Engineer: A tryptophan stands out among the helices and strands of the site on our target, a bacterial DUF1330 domain-containing protein. We start from an 89-residue minibinder.

Target: MTTTKIYAIACASLTLASACLAQPDTASSKGSNAPYNEGPVWTLTMVKTKTGLGDDYLKQITGTVKPVYDEEKKQKVILDYKILNGEASGPQDFNILILVEYPNWAAFDNLRDKMDPIVEKIMGTEDQRRATAVKRLDIREILGTKTMREITLK

Starting binder: MEEKLKKLIEKVNKAFEENPYENKMIEKYFKAMEKLAKEGKGKELLAQVKKSRNFIAALLGDEFSELYFIMDDYLEELIKEIKKELKKQ

Predicted complex (target, then binder):
Amino acid sequence: MTTTKIYAIACASLTLASACLAQPDTASSKGSNAPYNEGPVWTLTMVKTKTGLGDDYLKQITGTVKPVYDEEKKQKVILDYKILNGEASGPQDFNILILVEYPNWAAFDNLRDKMDPIVEKIMGTEDQRRATAVKRLDIREILGTKTMREITLK
Amino acid sequence: MEEKLKKLIEKVNKAFEENPYENKMIEKYFKAMEKLAKEGKGKELLAQVKKSRNFIAALLGDEFSELYFIMDDYLEELIKEIKKELKKQ
């Protein structure tokens, strides 16, 4: 029996309080006894600012990313966020890591219905947000993104 | 499913593959879209595309990545075309 059959349609729904209904795709359905308990889901955005533009980037996201995340946290769309500022280990390494915490995988269901009004209210129209995206290309590169589930060892 | 839908799905896959991002979950979503389109399952395909849009928004949207807008534009066009095909049925 595959998780696709069980997960498919019935467990994909996003609910306000839904926590542990579905076995995530990564859960071991092959009868293994995992040595950990599963927690929230994190998205990771790995940002490399251009040389000398780290503070410029942080100032830009203070007026954009920060107020959006603050409102999403207030409305419980996300549980929390962190912005880690550090040093790149080499020329193709990120120096800023953005972490966003969601309660579970189901939190992504219908997420745009919750996010889009917040983003539009704070950041403006789609044309204005596209202009912001273009401007950021001048000061930073996104090296990658990941989704990872927090675990607690038993 | 119609050849036009297949081409739109290929554009989304290509946009993702030509960027520096690798995400196995996104690859899984796109493969599911391709399968559902080949099987002619329009209602299921629409649901899968909407699920993928939500995930991409979480992954790329809040930082205003240019890749988000590229991918989301193709996915929006795909939704519109799927809805047109469903109305014909």
């Amino acid at each position: 029996m595959t998780t696709t059959k069980i997960y498919a349609i019935a467990c994909a729904s996003l609910t306000l309080a839904s926590a542990c209904l579905a076995q995530p795709d990564t859960a071991s359905s092959k009868g293994s006894n995992a040595p950990y308990n599963e927690g929230p889901v994190w998205t990771l955005t790995m940002v490399k600012t251009k040389t000398g533009l780290g503070d410029d980037y942080l100032k830009q996201i203070t007026g954009t990313v920060k107020p959006v995340y603050d409102e999403e946290k207030k409305q419980k769309v996300i549980l929390d966020y962190k912005i880690l500022n550090g040093e790149a280990s080499g020329p193709q390494d990120f120096n800023i890591l953005i972490l966003v915490e969601y309660p579970n995988w189901a939190a992504f269901d219908n997420l745009r219905d919750k996010m889009d009004p917040i983003v539009e209210k704070i950041m403006g129209t789609e044309d204005q947000r596209r202009a912001t995206a273009v401007k950021r290309l001048d000061i930073r590169e996104i090296l990658g993104t990941k989704t990872m589930r927090e675990i607690t060892l038993k | 499913m119609e050849e036009k839908l297949k081409k739109l799905i290929e554009k989304v896959n290509k946009a993702f593959e030509e960027n520096p991002y690798e995400n196995k979950m996104i690859e899984k979503y796109f493969k599911a879209m391709e399968k559902l389109a080949k099987e002619g399952k329009g209602k299921e395909l629409l649901a899968q595309v909407k699920k993928s849009r939500n995930f991409i928004a979480a992954l790329l949207g809040d930082e205003f990545s240019e890749l988000y807008f590229i991918m989301d534009d193709y996915l929006e066009e795909l939704i519109k075309e799927i809805k047109k095909e469903l109305k014909k049925q």

Analyst: That is the target's W105. All structures and binding effects here come from prediction, with nothing measured in a laboratory.

Engineer: The first step, A47K+D62P, would impair recognition of the target. True?

Analyst: Not true; predicted recognition improves. Binder loop residue D62 lies against target Y69, near the similarly charged E72. Proline keeps the Y69 contact, adds target V100 and plausibly relieves repulsion. Binder position 47 makes no lasting contact either way, though neither swap is isolated. Both enter the baseline.

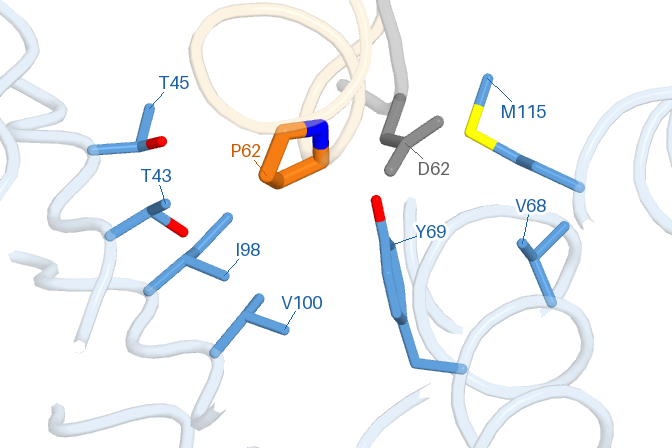
D62P near target V68, Y69 and V100, with the old side chain gray, the new one orange and target residues blue. The close-ups each come from a single predicted structure, whose polar contacts are dashed; only those that persist from model to model count as bonds in the text.

Engineer: Is binding better after K51G+E63Q, or not?

Analyst: Not. It's predicted to be far worse, with no reliable placement of the binder. Binder K51 only grazes target Q23, but loop residue E63 hydrogen-bonds to target Y57 and forms salt bridges with R136 and R140. Glutamine lacks that charge, and glycine may also loosen helix 3.

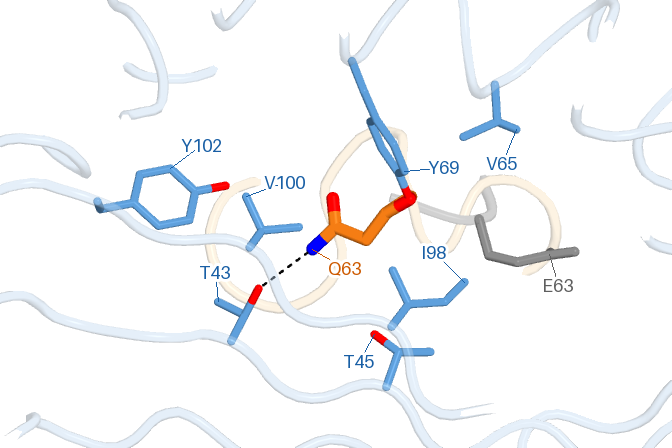
E63Q near target T45, Y69 and I98.

Engineer: Is it correct that Y21F+F69L outperforms the baseline?

Analyst: Incorrect; it underperforms badly in the prediction. Binder position 21 keeps target G144 but loses I142. In binder helix 4, F69 spans target R129, R130 and A133, while leucine reaches only R130. A broad ring probably covers the arginines' hydrocarbon stems better.

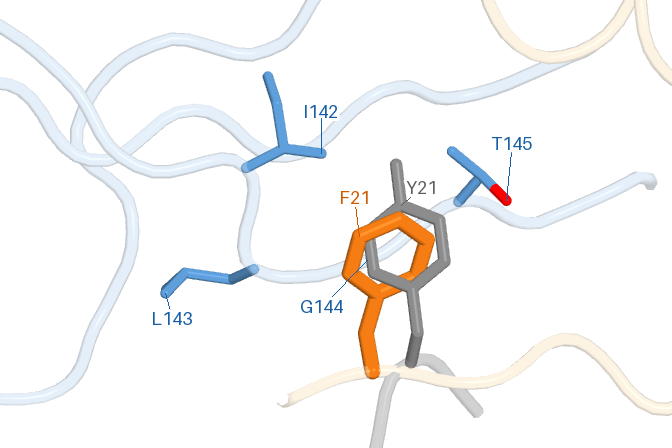
Y21F beside target I142, L143 and G144.

Engineer: Does A32Y+A58E gain or lose affinity?

Analyst: It loses a great deal of predicted affinity, and no dependable complex emerges. Binder A32 has no stable target contact, whereas A58 in helix 3 rests against target F108. A larger, charged residue probably fits poorly there, though the tyrosine could contribute.

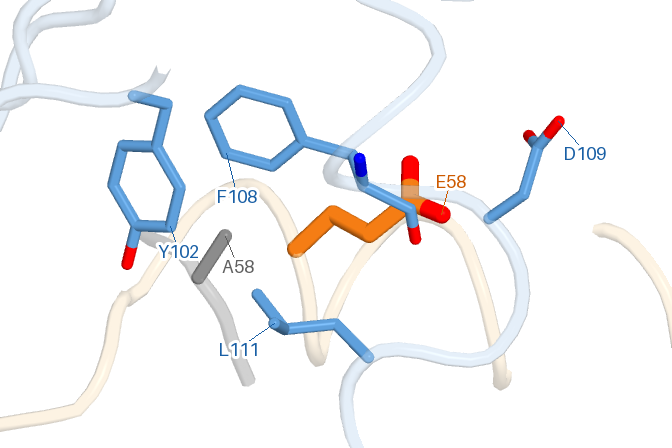
A58E near target Y102, F108 and L111.

Engineer: F16W+M25E would impair recognition. True?

Analyst: Not true; modelled recognition improves. Binder W16 brushes target T145, which F16 does not. In helix 2, E25 gives up methionine's contact with target A22 but stays against W105. The binder resettles: its N19 hydrogen-bonds to the backbone of target T145, and its F55 reaches W105. That may explain the gain, and both swaps join the baseline.

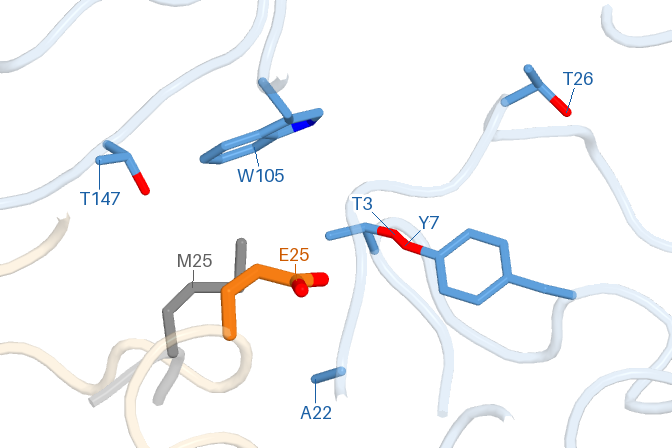
M25E near target A22, W105 and T147.

Engineer: Is binding better after K51Y+F64V?

Analyst: No, it's predicted to be worse. Binder Y51 gains contacts with target Q23, F108 and D109, plus a hydrogen bond to the W105 backbone. But binder loop residue F64 sits among target M115, V119, M123 and R129, and valine keeps only M123, moving toward T132, A133 and R136. Poorer filling of that hydrophobic patch may outweigh the additions.

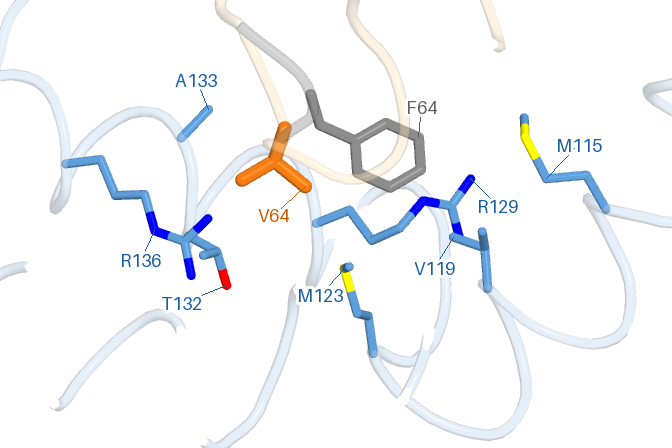
F64V among target M115, V119, M123 and A133.

Engineer: Does F64I+D73M outperform the baseline?

Analyst: It falls far short in the prediction. Binder I64 leaves the same patch and merely skims target R140, again suggesting that a branched side chain cannot replace the ring. Binder M73 loses aspartate's salt bridge to target R130, although it also removes a like charge near E126.

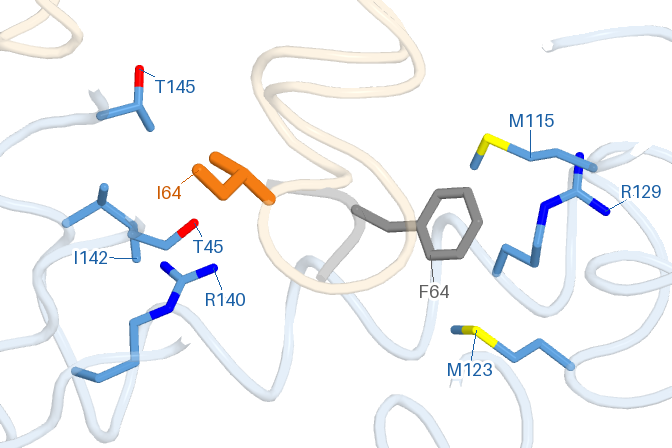
I64 from the F64I swap, with target M115, M123, R129 and R140.

Engineer: Explain whether E66A+F69M gains or loses affinity.

Analyst: It loses predicted affinity. Binder E66, in helix 4, touches target L137 and pairs with R140; alanine only grazes A133. Binder M69 keeps just target R129, echoing leucine's reduced coverage. New hydrogen bonds to target T145 and T147 apparently don't compensate.

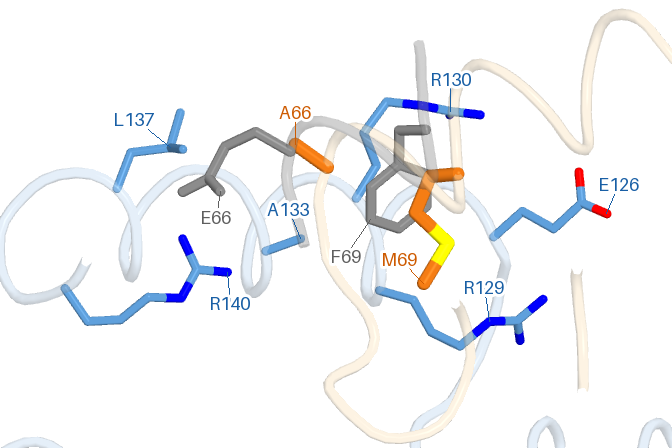
F69M and E66A near target R129, R130, A133 and R140.

Engineer: P20G+K51R would impair recognition. True?

Analyst: Not true; predicted recognition stays about steady. Glycine gives up the binder proline's contacts with target L143 and G144, while binder R51 reaches target Q23. Binder N23 takes over from N19 in bonding to the target's T145 backbone, so this loop seems adaptable. The baseline stays.

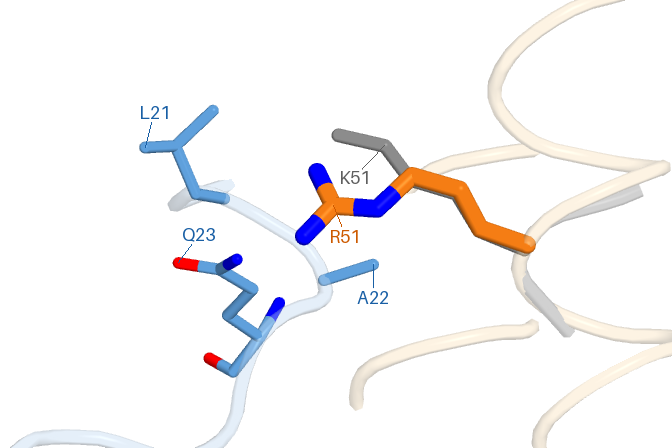
K51R near target L21, A22 and Q23.

Engineer: Is binding better after P20R+E66R, or not?

Analyst: Not. It's computed to be worse. Binder R20 finds no lasting partner, and R66 only brushes target A133 and L137, losing the R140 salt bridge. Since the previous step tolerates losing proline, the charge reversal is the likelier cause.

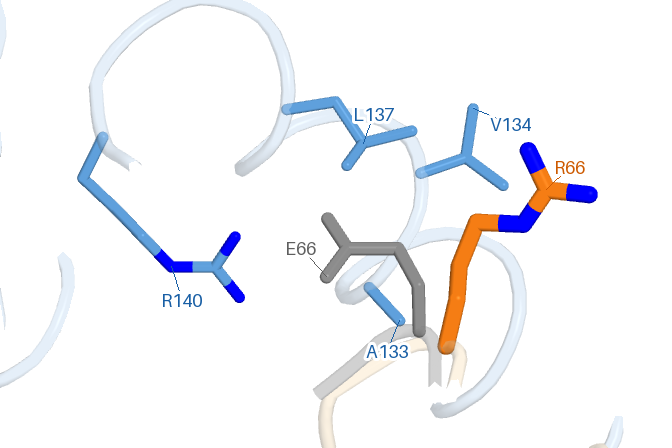
E66R near target A133, L137 and R140.

Engineer: Is it correct that P20L+F55V outperforms the baseline?

Analyst: Incorrect; it's predicted to underperform. Binder L20 also loses proline's contacts. In helix 3, binder F55 meets target W105, F108 and T147, while valine hardly reaches F108. It is probably too short for this aromatic surface.

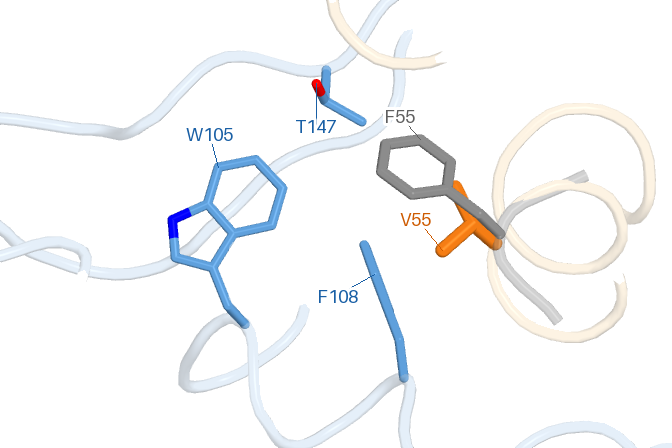
F55V beside target W105, F108 and T147.

Engineer: Does N23V+E63Q gain or lose affinity?

Analyst: It loses heavily in the prediction. Binder V23 cannot make asparagine's hydrogen bond to target T147. Binder Q63 keeps a backbone hydrogen bond to target R136 and bonds to T45, but the Y57 bond and the salt bridges disappear. Polarity alone seems insufficient here.

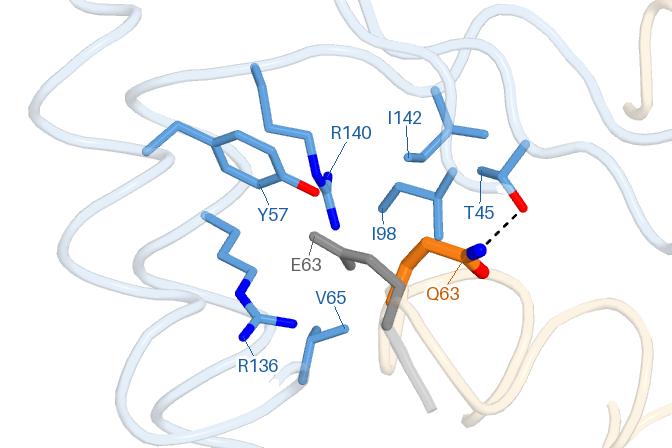
E63Q among target T45, Y57, R136 and R140.

Engineer: K51Y+L59Q would impair recognition. True?

Analyst: True; predicted recognition is severely impaired, with no trustworthy arrangement of the pair. Binder L59, in helix 3, lies along target T145, K146 and T147. The earlier K51Y variant still forms a complex, so suspicion falls on replacing this hydrophobic contact with a polar amide.

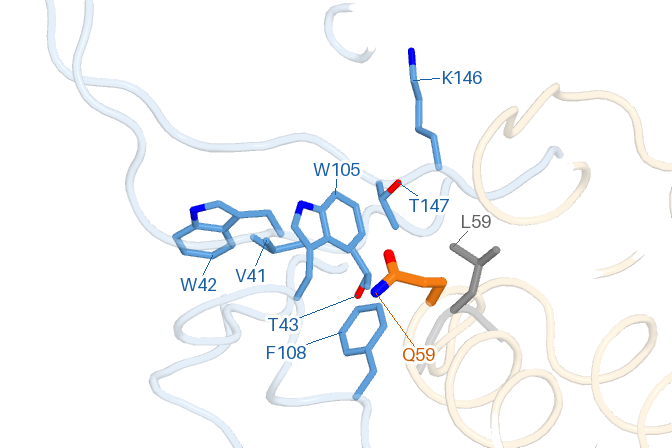
L59Q overlaid on the baseline's pose, near target T43, K146 and T147.

Engineer: Is binding better after K28I+E63Q?

Analyst: No, predicted binding is worse. Binder I28 lightly touches target S13 and A22, where lysine has no stable contact. Binder Q63 bonds to target Y69 and, through a backbone bond, to R140, but again lacks the salt bridges. Every E63Q variant falls behind, which implicates the charge, though the swap never appears alone.

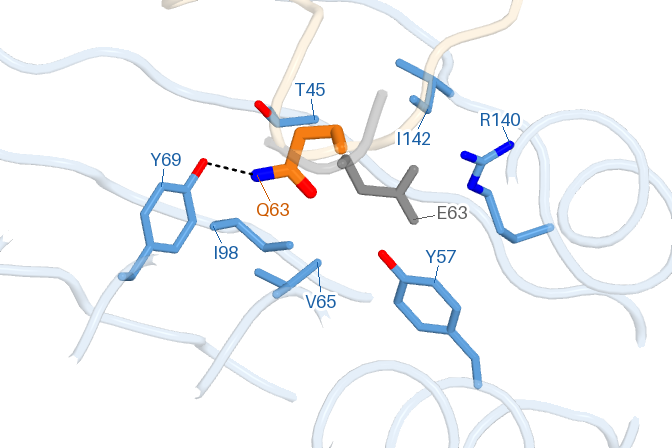
E63Q near target T45, Y69, I98 and R140.

Engineer: Does Q48V+S65R outperform the baseline?

Analyst: It underperforms by a wide margin in the prediction. Binder position 48 has no lasting target contact either way. Binder loop residue S65 nestles against target I142, whereas arginine loses that contact and approaches target R129. Bulk and repulsion are plausible causes.

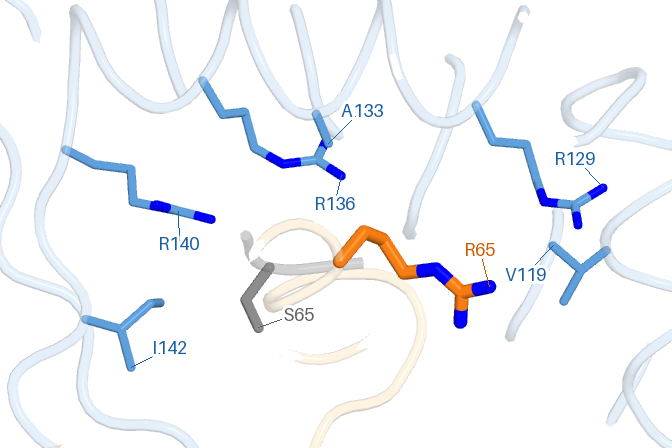
S65R near target R129, R136, R140 and I142.

Engineer: Which design comes out best, and what does this target want?

Analyst: The design carrying F16W+M25E+A47K+D62P, predicted to bind far better than the start, with a confidently modelled interface.

Final binder: MEEKLKKLIEKVNKAWEENPYENKEIEKYFKAMEKLAKEGKGKELLKQVKKSRNFIAALLGPEFSELYFIMDDYLEELIKEIKKELKKQ

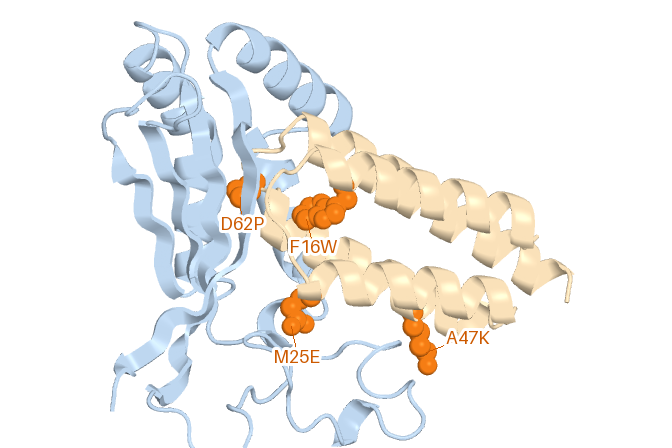
The final complex, with the target pale blue, the binder pale orange and the changed side chains as orange spheres.

Analyst: Swaps come in pairs, so individual preferences are inferences. The predictions favor aromatic rings at binder positions 55, 64 and 69, facing the target's W105 and F108, its M115 to M123 patch, and its R129 and R130, respectively. They favor acidic residues at binder 63 and 66 against target R136 and R140, and possibly at 73 against R130.

On the binder, they also favor proline at 62, leucine at 59, small residues at 58 and 65, and hydrogen bonding from the loop around 19 to 23 to the target's T145 to T147 strand. They disfavor shrinking the aromatic rings, neutralizing E63, putting polar side chains at 58 or 59, and bringing positive charge toward the target's arginines.